The target is Cupin.

Target sequence: MSERDQSVGTELLFENDVVRVWRMYLHPGEACRPHMHAHDHVLVYANPSLMEAREQGGTGVIRQPSDEGFVLYREVGTAGLPADHWITNVGDEDSTHYIVELLGPSRSATSQPPVHNGRVISGHAIDW

Starting binder sequence: MSKLRELLEKLDNFISSETFDAEEFEEILAEAAEFFRQKENDKEFAKKLVKALKAFEKRKRRRS

Here is the predicted structure of the unmutated complex.
Amino acid sequence: MSERDQSVGTELLFENDVVRVWRMYLHPGEACRPHMHAHDHVLVYANPSLMEAREQGGTGVIRQPSDEGFVLYREVGTAGLPADHWITNVGDEDSTHYIVELLGPSRSATSQPPVHNGRVISGHAIDW
Amino acid sequence: MSKLRELLEKLDNFISSETFDAEEFEEILAEAAEFFRQKENDKEFAKKLVKALKAFEKRKRRRS
Repeated sequence: MSERDQSVGTELLFENDVVRVWRMYLHPGEACRPHMHAHDHVLVYANPSLMEAREQGGTGVIRQPSDEGFVLYREVGTAGLPADHWITNVGDEDSTHYIVELLGPSRSATSQPPVHNGRVISGHAIDW
Repeated sequence: MSKLRELLEKLDNFISSETFDAEEFEEILAEAAEFFRQKENDKEFAKKLVKALKAFEKRKRRRS
């Protein structure tokens, strides 16, 4: 399968069977390429940023102010599939955030019975 | 408290390390993601994660 269709950042930093790490680096006024998230992921911002997010087929624009250490965890598989979306840096400074995609279960400290990691999430319905 | 302290310690060790261990990096990131999945929100932990990711980037670029 083509890896280009799964890019969710501007630079791929690291990938193995468990995680895939991207940097999203946007200068003021820049927009990233439209993309769709196929994996649960964590976003964490590295500096104060102001983004506007848009979705294919949507009519609205979502302003997302953030700061260093601002974190979002997003679960894709149970919340309905998002359309393609993209963000634009509408702030005055360069913006970096990192995206950690979760590709599979960790094998080391989380090789406990499958019930623990997945079941804590499943046992407490994830509202988003 | 012991889980957060353990994660913070792993991040500190990763940040200060001279070498890169891919399994260590994977483990730290997976555990951090689980921490945030449980709706835990600790700003100090999140900022330290940023520091670790920046340290990883510097290691990739140090050869130039």

All structures and binding outcomes here come from computed models of the complex, not from measurements.

## Candidate 1: E26N

What does E26N, a shorter, neutral side chain in the binder's second helix, do to the starting design?

Result: It is predicted to impair binding severely. N26 still hydrogen-bonds to target N16 but trades target V18 and V19 for F14, while binder L29 loses target V19 and V100. Glutamate's reach or charge may help seat this helix.

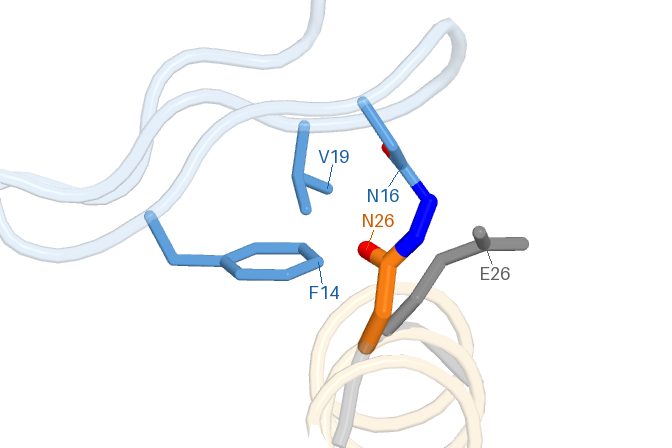
E26N near target F14, N16 and V19, with the old binder overlaid on the new pose, the old side chain gray, the new one orange and target residues blue. Throughout, dashed lines are the polar contacts of just the one model drawn; only those that persist from model to model count as bonds in the text.

## Candidate 2: E57D

What happens when E57D shortens an acidic side chain in the binder's third helix?

Result: The modelled interaction stays about as strong. D57 keeps the salt bridge to target R23, the hydrogen bond to Y98 and the packing against L13 and Y98, so either length seems to serve. The change is not kept.

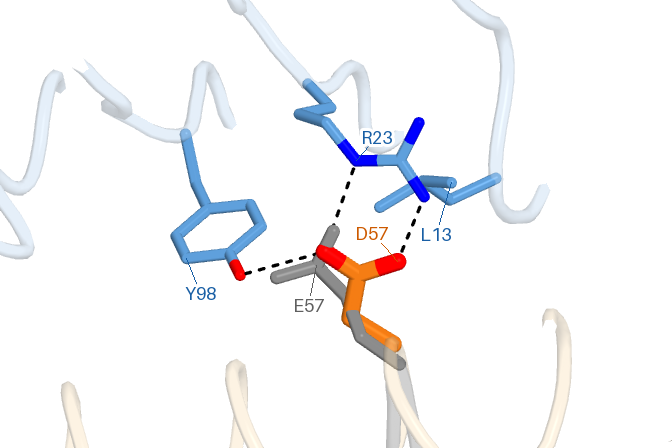
E57D with target L13, R23 and Y98, the old binder overlaid on the new pose.

## Candidate 3: L29F

How does an aromatic ring, L29F, fare in the second helix?

Result: This candidate is expected to be a weaker binder. L29 rests against target V19 and V100, whereas F29 only grazes V100 and the binder shifts. The rigid ring probably fits these valines less well than leucine does.

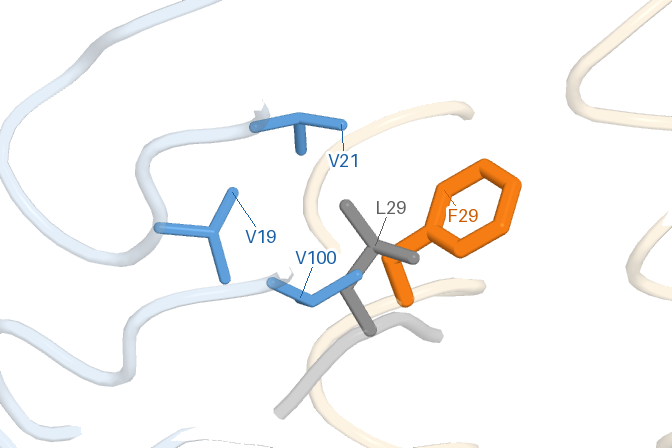
L29F beside target V19, V21 and V100.

## Candidate 4: V50Y

What follows when V50Y puts a large, polar aromatic in the third helix?

Result: The modelled interaction gets weaker. Y50 retains valine's contacts with target V44 and A46, reaches E68 and G69, and hydrogen-bonds to E68 and the A46 backbone. However, the binder moves, and its F20 leaves target F14. Accommodating the ring may cost more than the new bonds return.

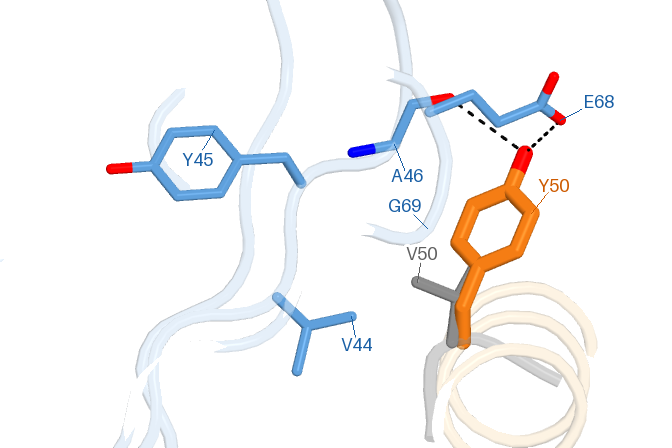
V50Y among target V44, Y45, A46, E68 and G69.

## Candidate 5: A33L

How does added hydrophobic bulk from A33L affect the second helix?

Result: The change is predicted to impair binding. L33 adds target Y73 to alanine's contact with L102, but binder F20 and F25 both lose target F14. The local gain seems to come at the expense of packing elsewhere.

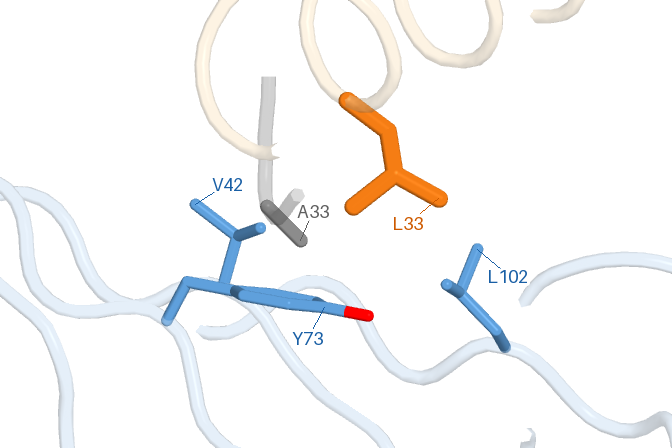
A33L with target V42, Y73 and L102.

## Candidate 6: F56I

What if F56I replaces a ring in the third helix with a branched side chain?

Result: Predicted binding is about the same. F56 lies against target L13 and F14, while I56 only brushes L13. In the shifted pose, binder L53 meets target V44 and binder K54 meets target Y98, which may compensate. The starting design remains the running best.

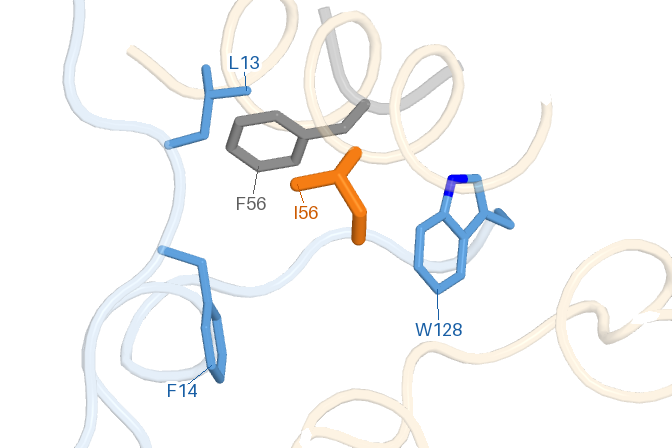
F56I near target L13, F14 and W128.

## Candidate 7: N41M

What comes of N41M, which puts a nonpolar side chain in the loop between the second and third helices?

Result: This candidate is expected to be a stronger binder. N41 has no stable target contact, but M41 settles against target V71, and flexible methionine plausibly suits that hydrophobic surface. The pose also shifts: target F14 exchanges binder F20 and A22 for E26 and L29, and binder E26 now hydrogen-bonds to target N16 through its backbone. N41M is carried forward in the running best.

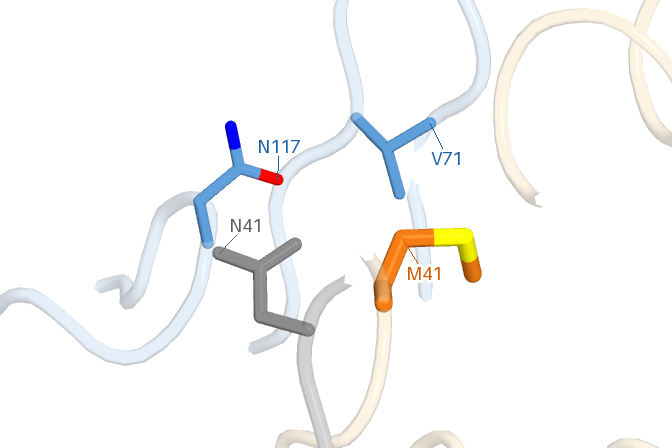
N41M with target V71 and N117, the old binder overlaid on the new pose.

## Candidate 8: A46V

With N41M in place, what does A46V do in the binder's third helix?

Result: The modelled interaction gets weaker. Valine keeps alanine's contact with target V71 and adds G69, but binder E26 loses its backbone hydrogen bond and binder L29 leaves target F14. The extra bulk may disturb how the neighbouring helix sits.

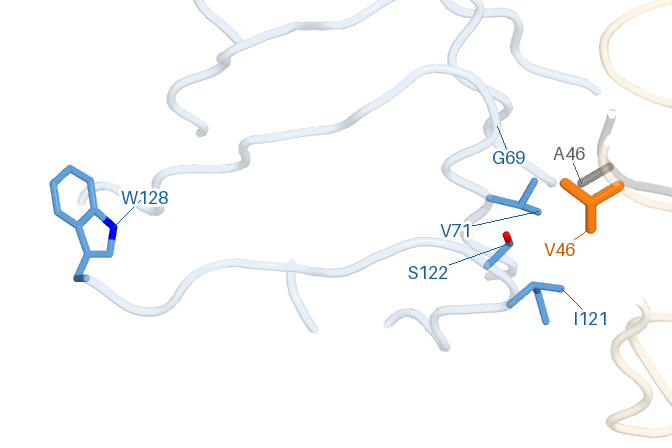
Binder change A46V among target G69, V71, I121, S122 and W128.

## Candidate 9: L49G

What happens when L49G removes a side chain from the third helix?

Result: A far weaker binder is expected. L49 contacts target V44, and without it the binder cannot be placed reliably. Glycine both removes hydrophobic packing and tends to destabilize helices, so either effect could be responsible.

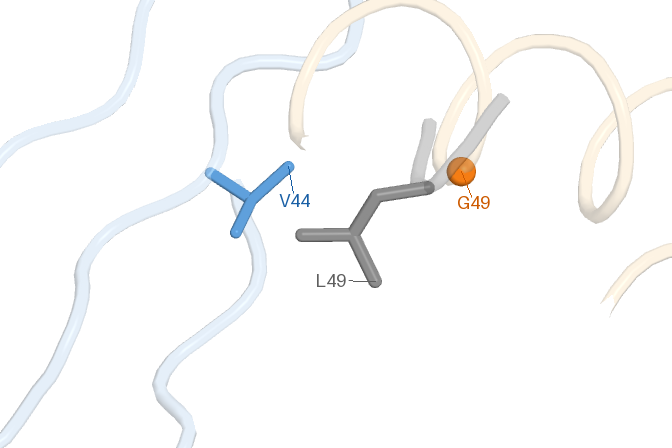
L49G near target V44, the variant overlaid on the earlier design's pose.

## Candidate 10: E26N

How does E26N fare in the second helix now that the binder carries M41?

Result: The modelled interaction gets much weaker. N26 keeps target F14 and touches N16, but the backbone hydrogen bond to N16 disappears, and binder E57 loses its packing against target Y98. Asparagine appears to be a poor substitute in both designs.

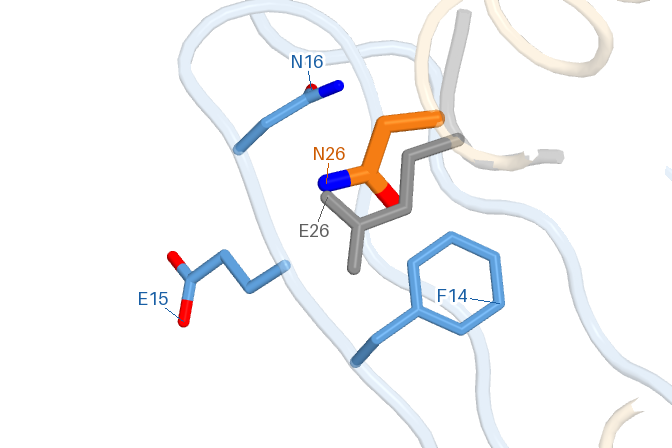
E26N beside target F14, E15 and N16.

## Candidate 11: F36A

What is the effect of F36A, which trims a ring in the second helix to a methyl group?

Result: Binding is predicted to be essentially unchanged. F36 packs against target V42, Y73 and L102, whereas A36 only skims V42, V71 and Y73. The binder repositions, bringing its A22 onto target F14 and its E26 onto target N16 and V18, perhaps offsetting the loss. The running best keeps F36.

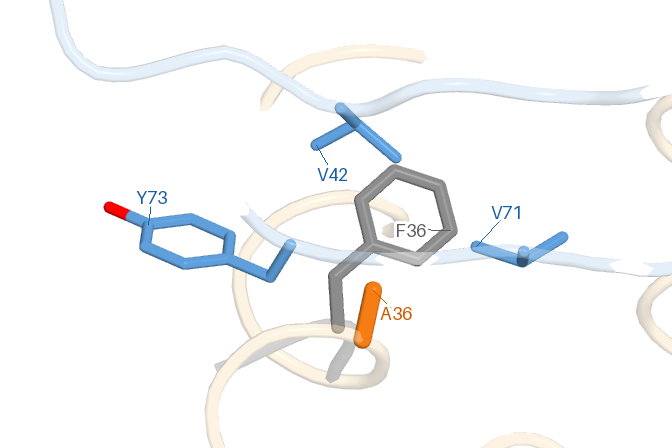
F36A with target V42, V71 and Y73, the old binder overlaid on the new pose.

## Candidate 12: F25A

What about the same trimming earlier in that helix, F25A?

Result: It is predicted to impair binding. F25 leans on target F14, while A25 makes no lasting target contact, and binder L29 also loses target V100. Packing between the aromatic rings probably helps anchor this end of the helix.

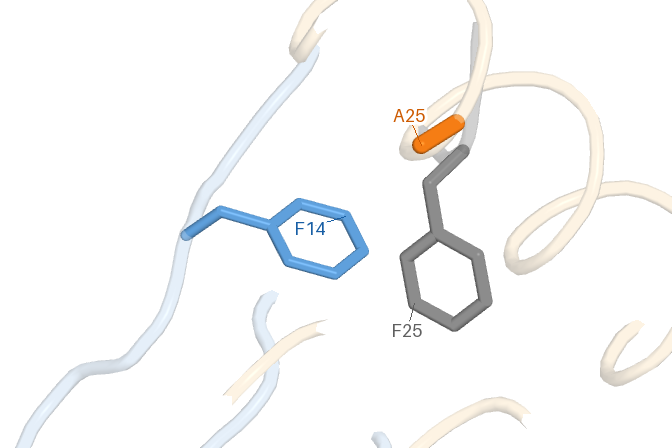
F25A next to target F14.

## Candidate 13: K39G

How does the binder respond when K39G removes a positive side chain from the loop that holds M41?

Result: It is expected to be a weaker binder. K39 lies along target Y73 and V115, while G39 scarcely reaches target G118. Lysine's long hydrocarbon stem likely supplies useful packing, and glycine may also loosen the loop.

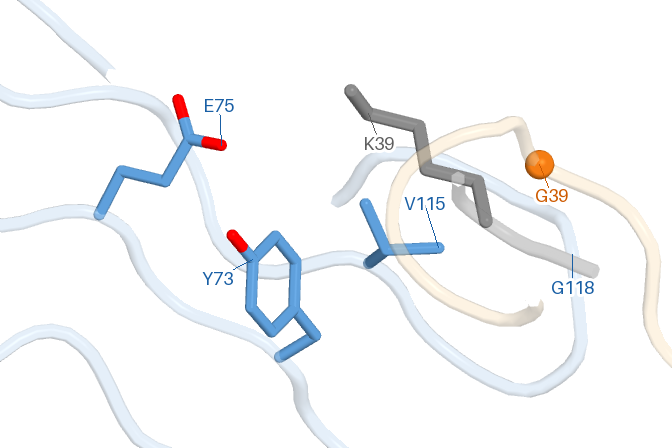
K39G among target Y73, E75, V115 and G118.

## Candidate 14: E57D

What does E57D do in the third helix of the M41 design?

Result: The modelled interaction holds roughly level. D57 preserves the salt bridge to target R23 and the hydrogen bond to Y98, though it no longer packs against R23. This suggests that these bonds matter more than side-chain length. E57 stays in the running best.

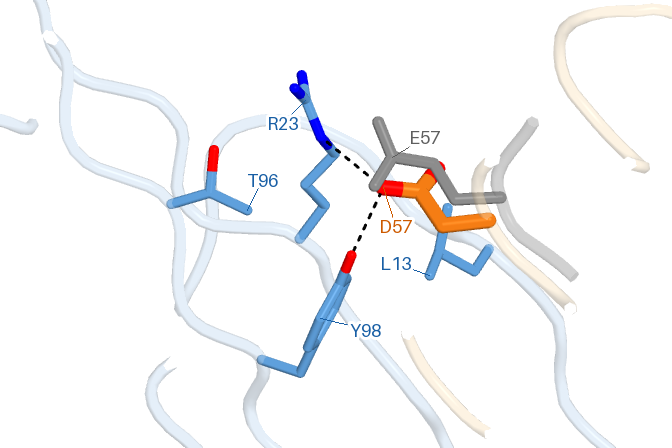
E57D with target L13, R23, T96 and Y98.

## Candidate 15: F56W

What if F56W enlarges the ring in the third helix?

Result: The change is predicted to impair binding greatly. W56 keeps target L13 and F14 and adds a hydrogen bond to the L13 backbone. Elsewhere, binder L49 loses target V44 and binder E26 loses its backbone bond to target N16. Since the smaller isoleucine is tolerated in the starting design, excess bulk is a plausible cause.

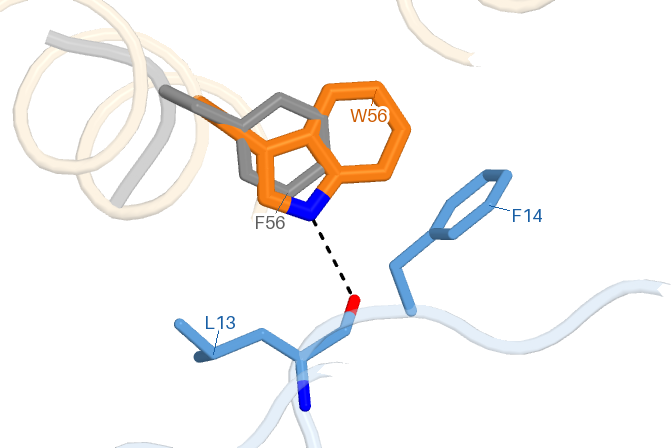
F56W beside target L13 and F14.

## Candidate 16: E26I

How does E26I, swapping an acid for a branched hydrophobe, play out in the second helix?

Result: The modelled interaction gets far weaker. I26 keeps target F14 and adds V19 but lacks the backbone hydrogen bond to N16, and binder F25 and L29 both come away from target F14. Together with E26N, this suggests that glutamate supports the packing around it.

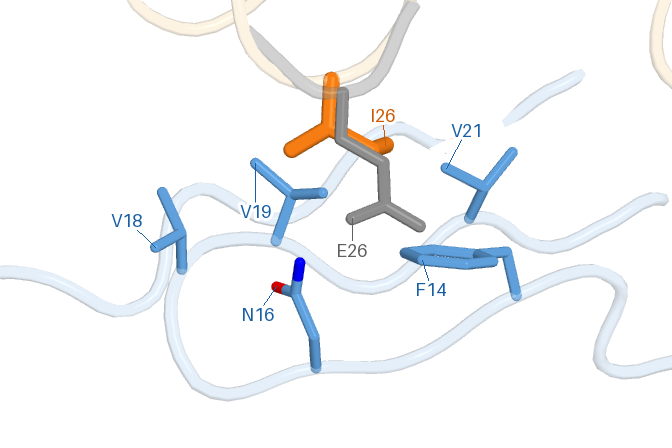
E26I with target F14, N16, V18, V19 and V21, the old binder overlaid on the new pose.

## Candidate 17: K47Q

What follows when K47Q removes a positive charge from the third helix?

Result: It is predicted to improve binding. Neither K47 in the running best nor Q47 touches the target consistently, so contacts at this position do not explain the gain. A new salt bridge between binder K39 and target E75 may contribute. K47Q joins N41M in the running best.

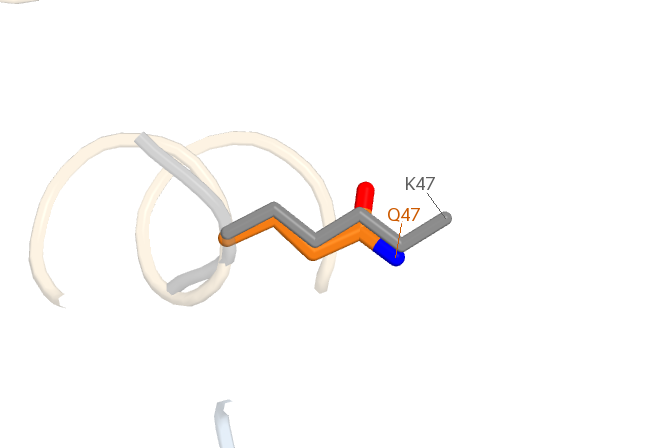
K47Q, with no target residue near enough to be drawn.

## Candidate 18: L53Y

What does L53Y, a hydroxyl-bearing ring in place of leucine, do in the third helix?

Result: This candidate is expected to be a much weaker binder. L53 nestles against target V44 and Y98, and the variant yields no dependable pose. Tyrosine may be too large or too polar for that spot, and the change is dropped.

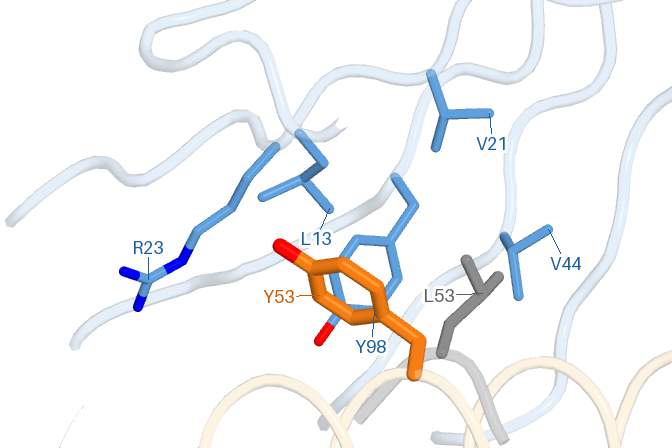
L53Y near target L13, V21, R23, V44 and Y98, the variant overlaid on the earlier design's pose.

## The overall best

The best design is N41M/K47Q. It is expected to be a stronger binder than the starting design, and its interface is predicted with confidence.

Final binder sequence: MSKLRELLEKLDNFISSETFDAEEFEEILAEAAEFFRQKEMDKEFAQKLVKALKAFEKRKRRRS

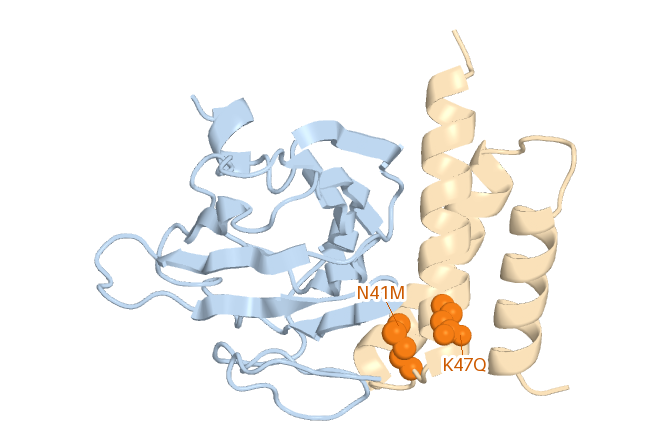
The final complex, with the target pale blue, the binder pale orange and the side chains changed by N41M/K47Q as orange spheres.

## What this target wants

The predictions favor a binder that covers the target's hydrophobic strands with closely fitted side chains. In the second helix, that means aromatic F25 on target F14, and L29 on target F14 and V100. In the third, it means aliphatic L49, V50 and L53 around target V44. The connecting loop does best with hydrophobic M41 on target V71 and long, positive K39 beside target Y73, V115 and E75.

Among polar binder positions, the predictions favor glutamate at 26, near target N16, and glutamine over lysine at 47. Either acid serves at 57, facing target R23 and Y98. Binder positions 36 and 56 each tolerate a smaller side chain, without predicted gain.

The models argue against adding bulk at binder positions 29, 33, 46, 50, 53 and 56, stripping the side chains at 25, 39 and 49, or replacing E26 with asparagine or isoleucine. Larger residues often gain contacts locally while losing others across the interface, so the predictions favor fit over size.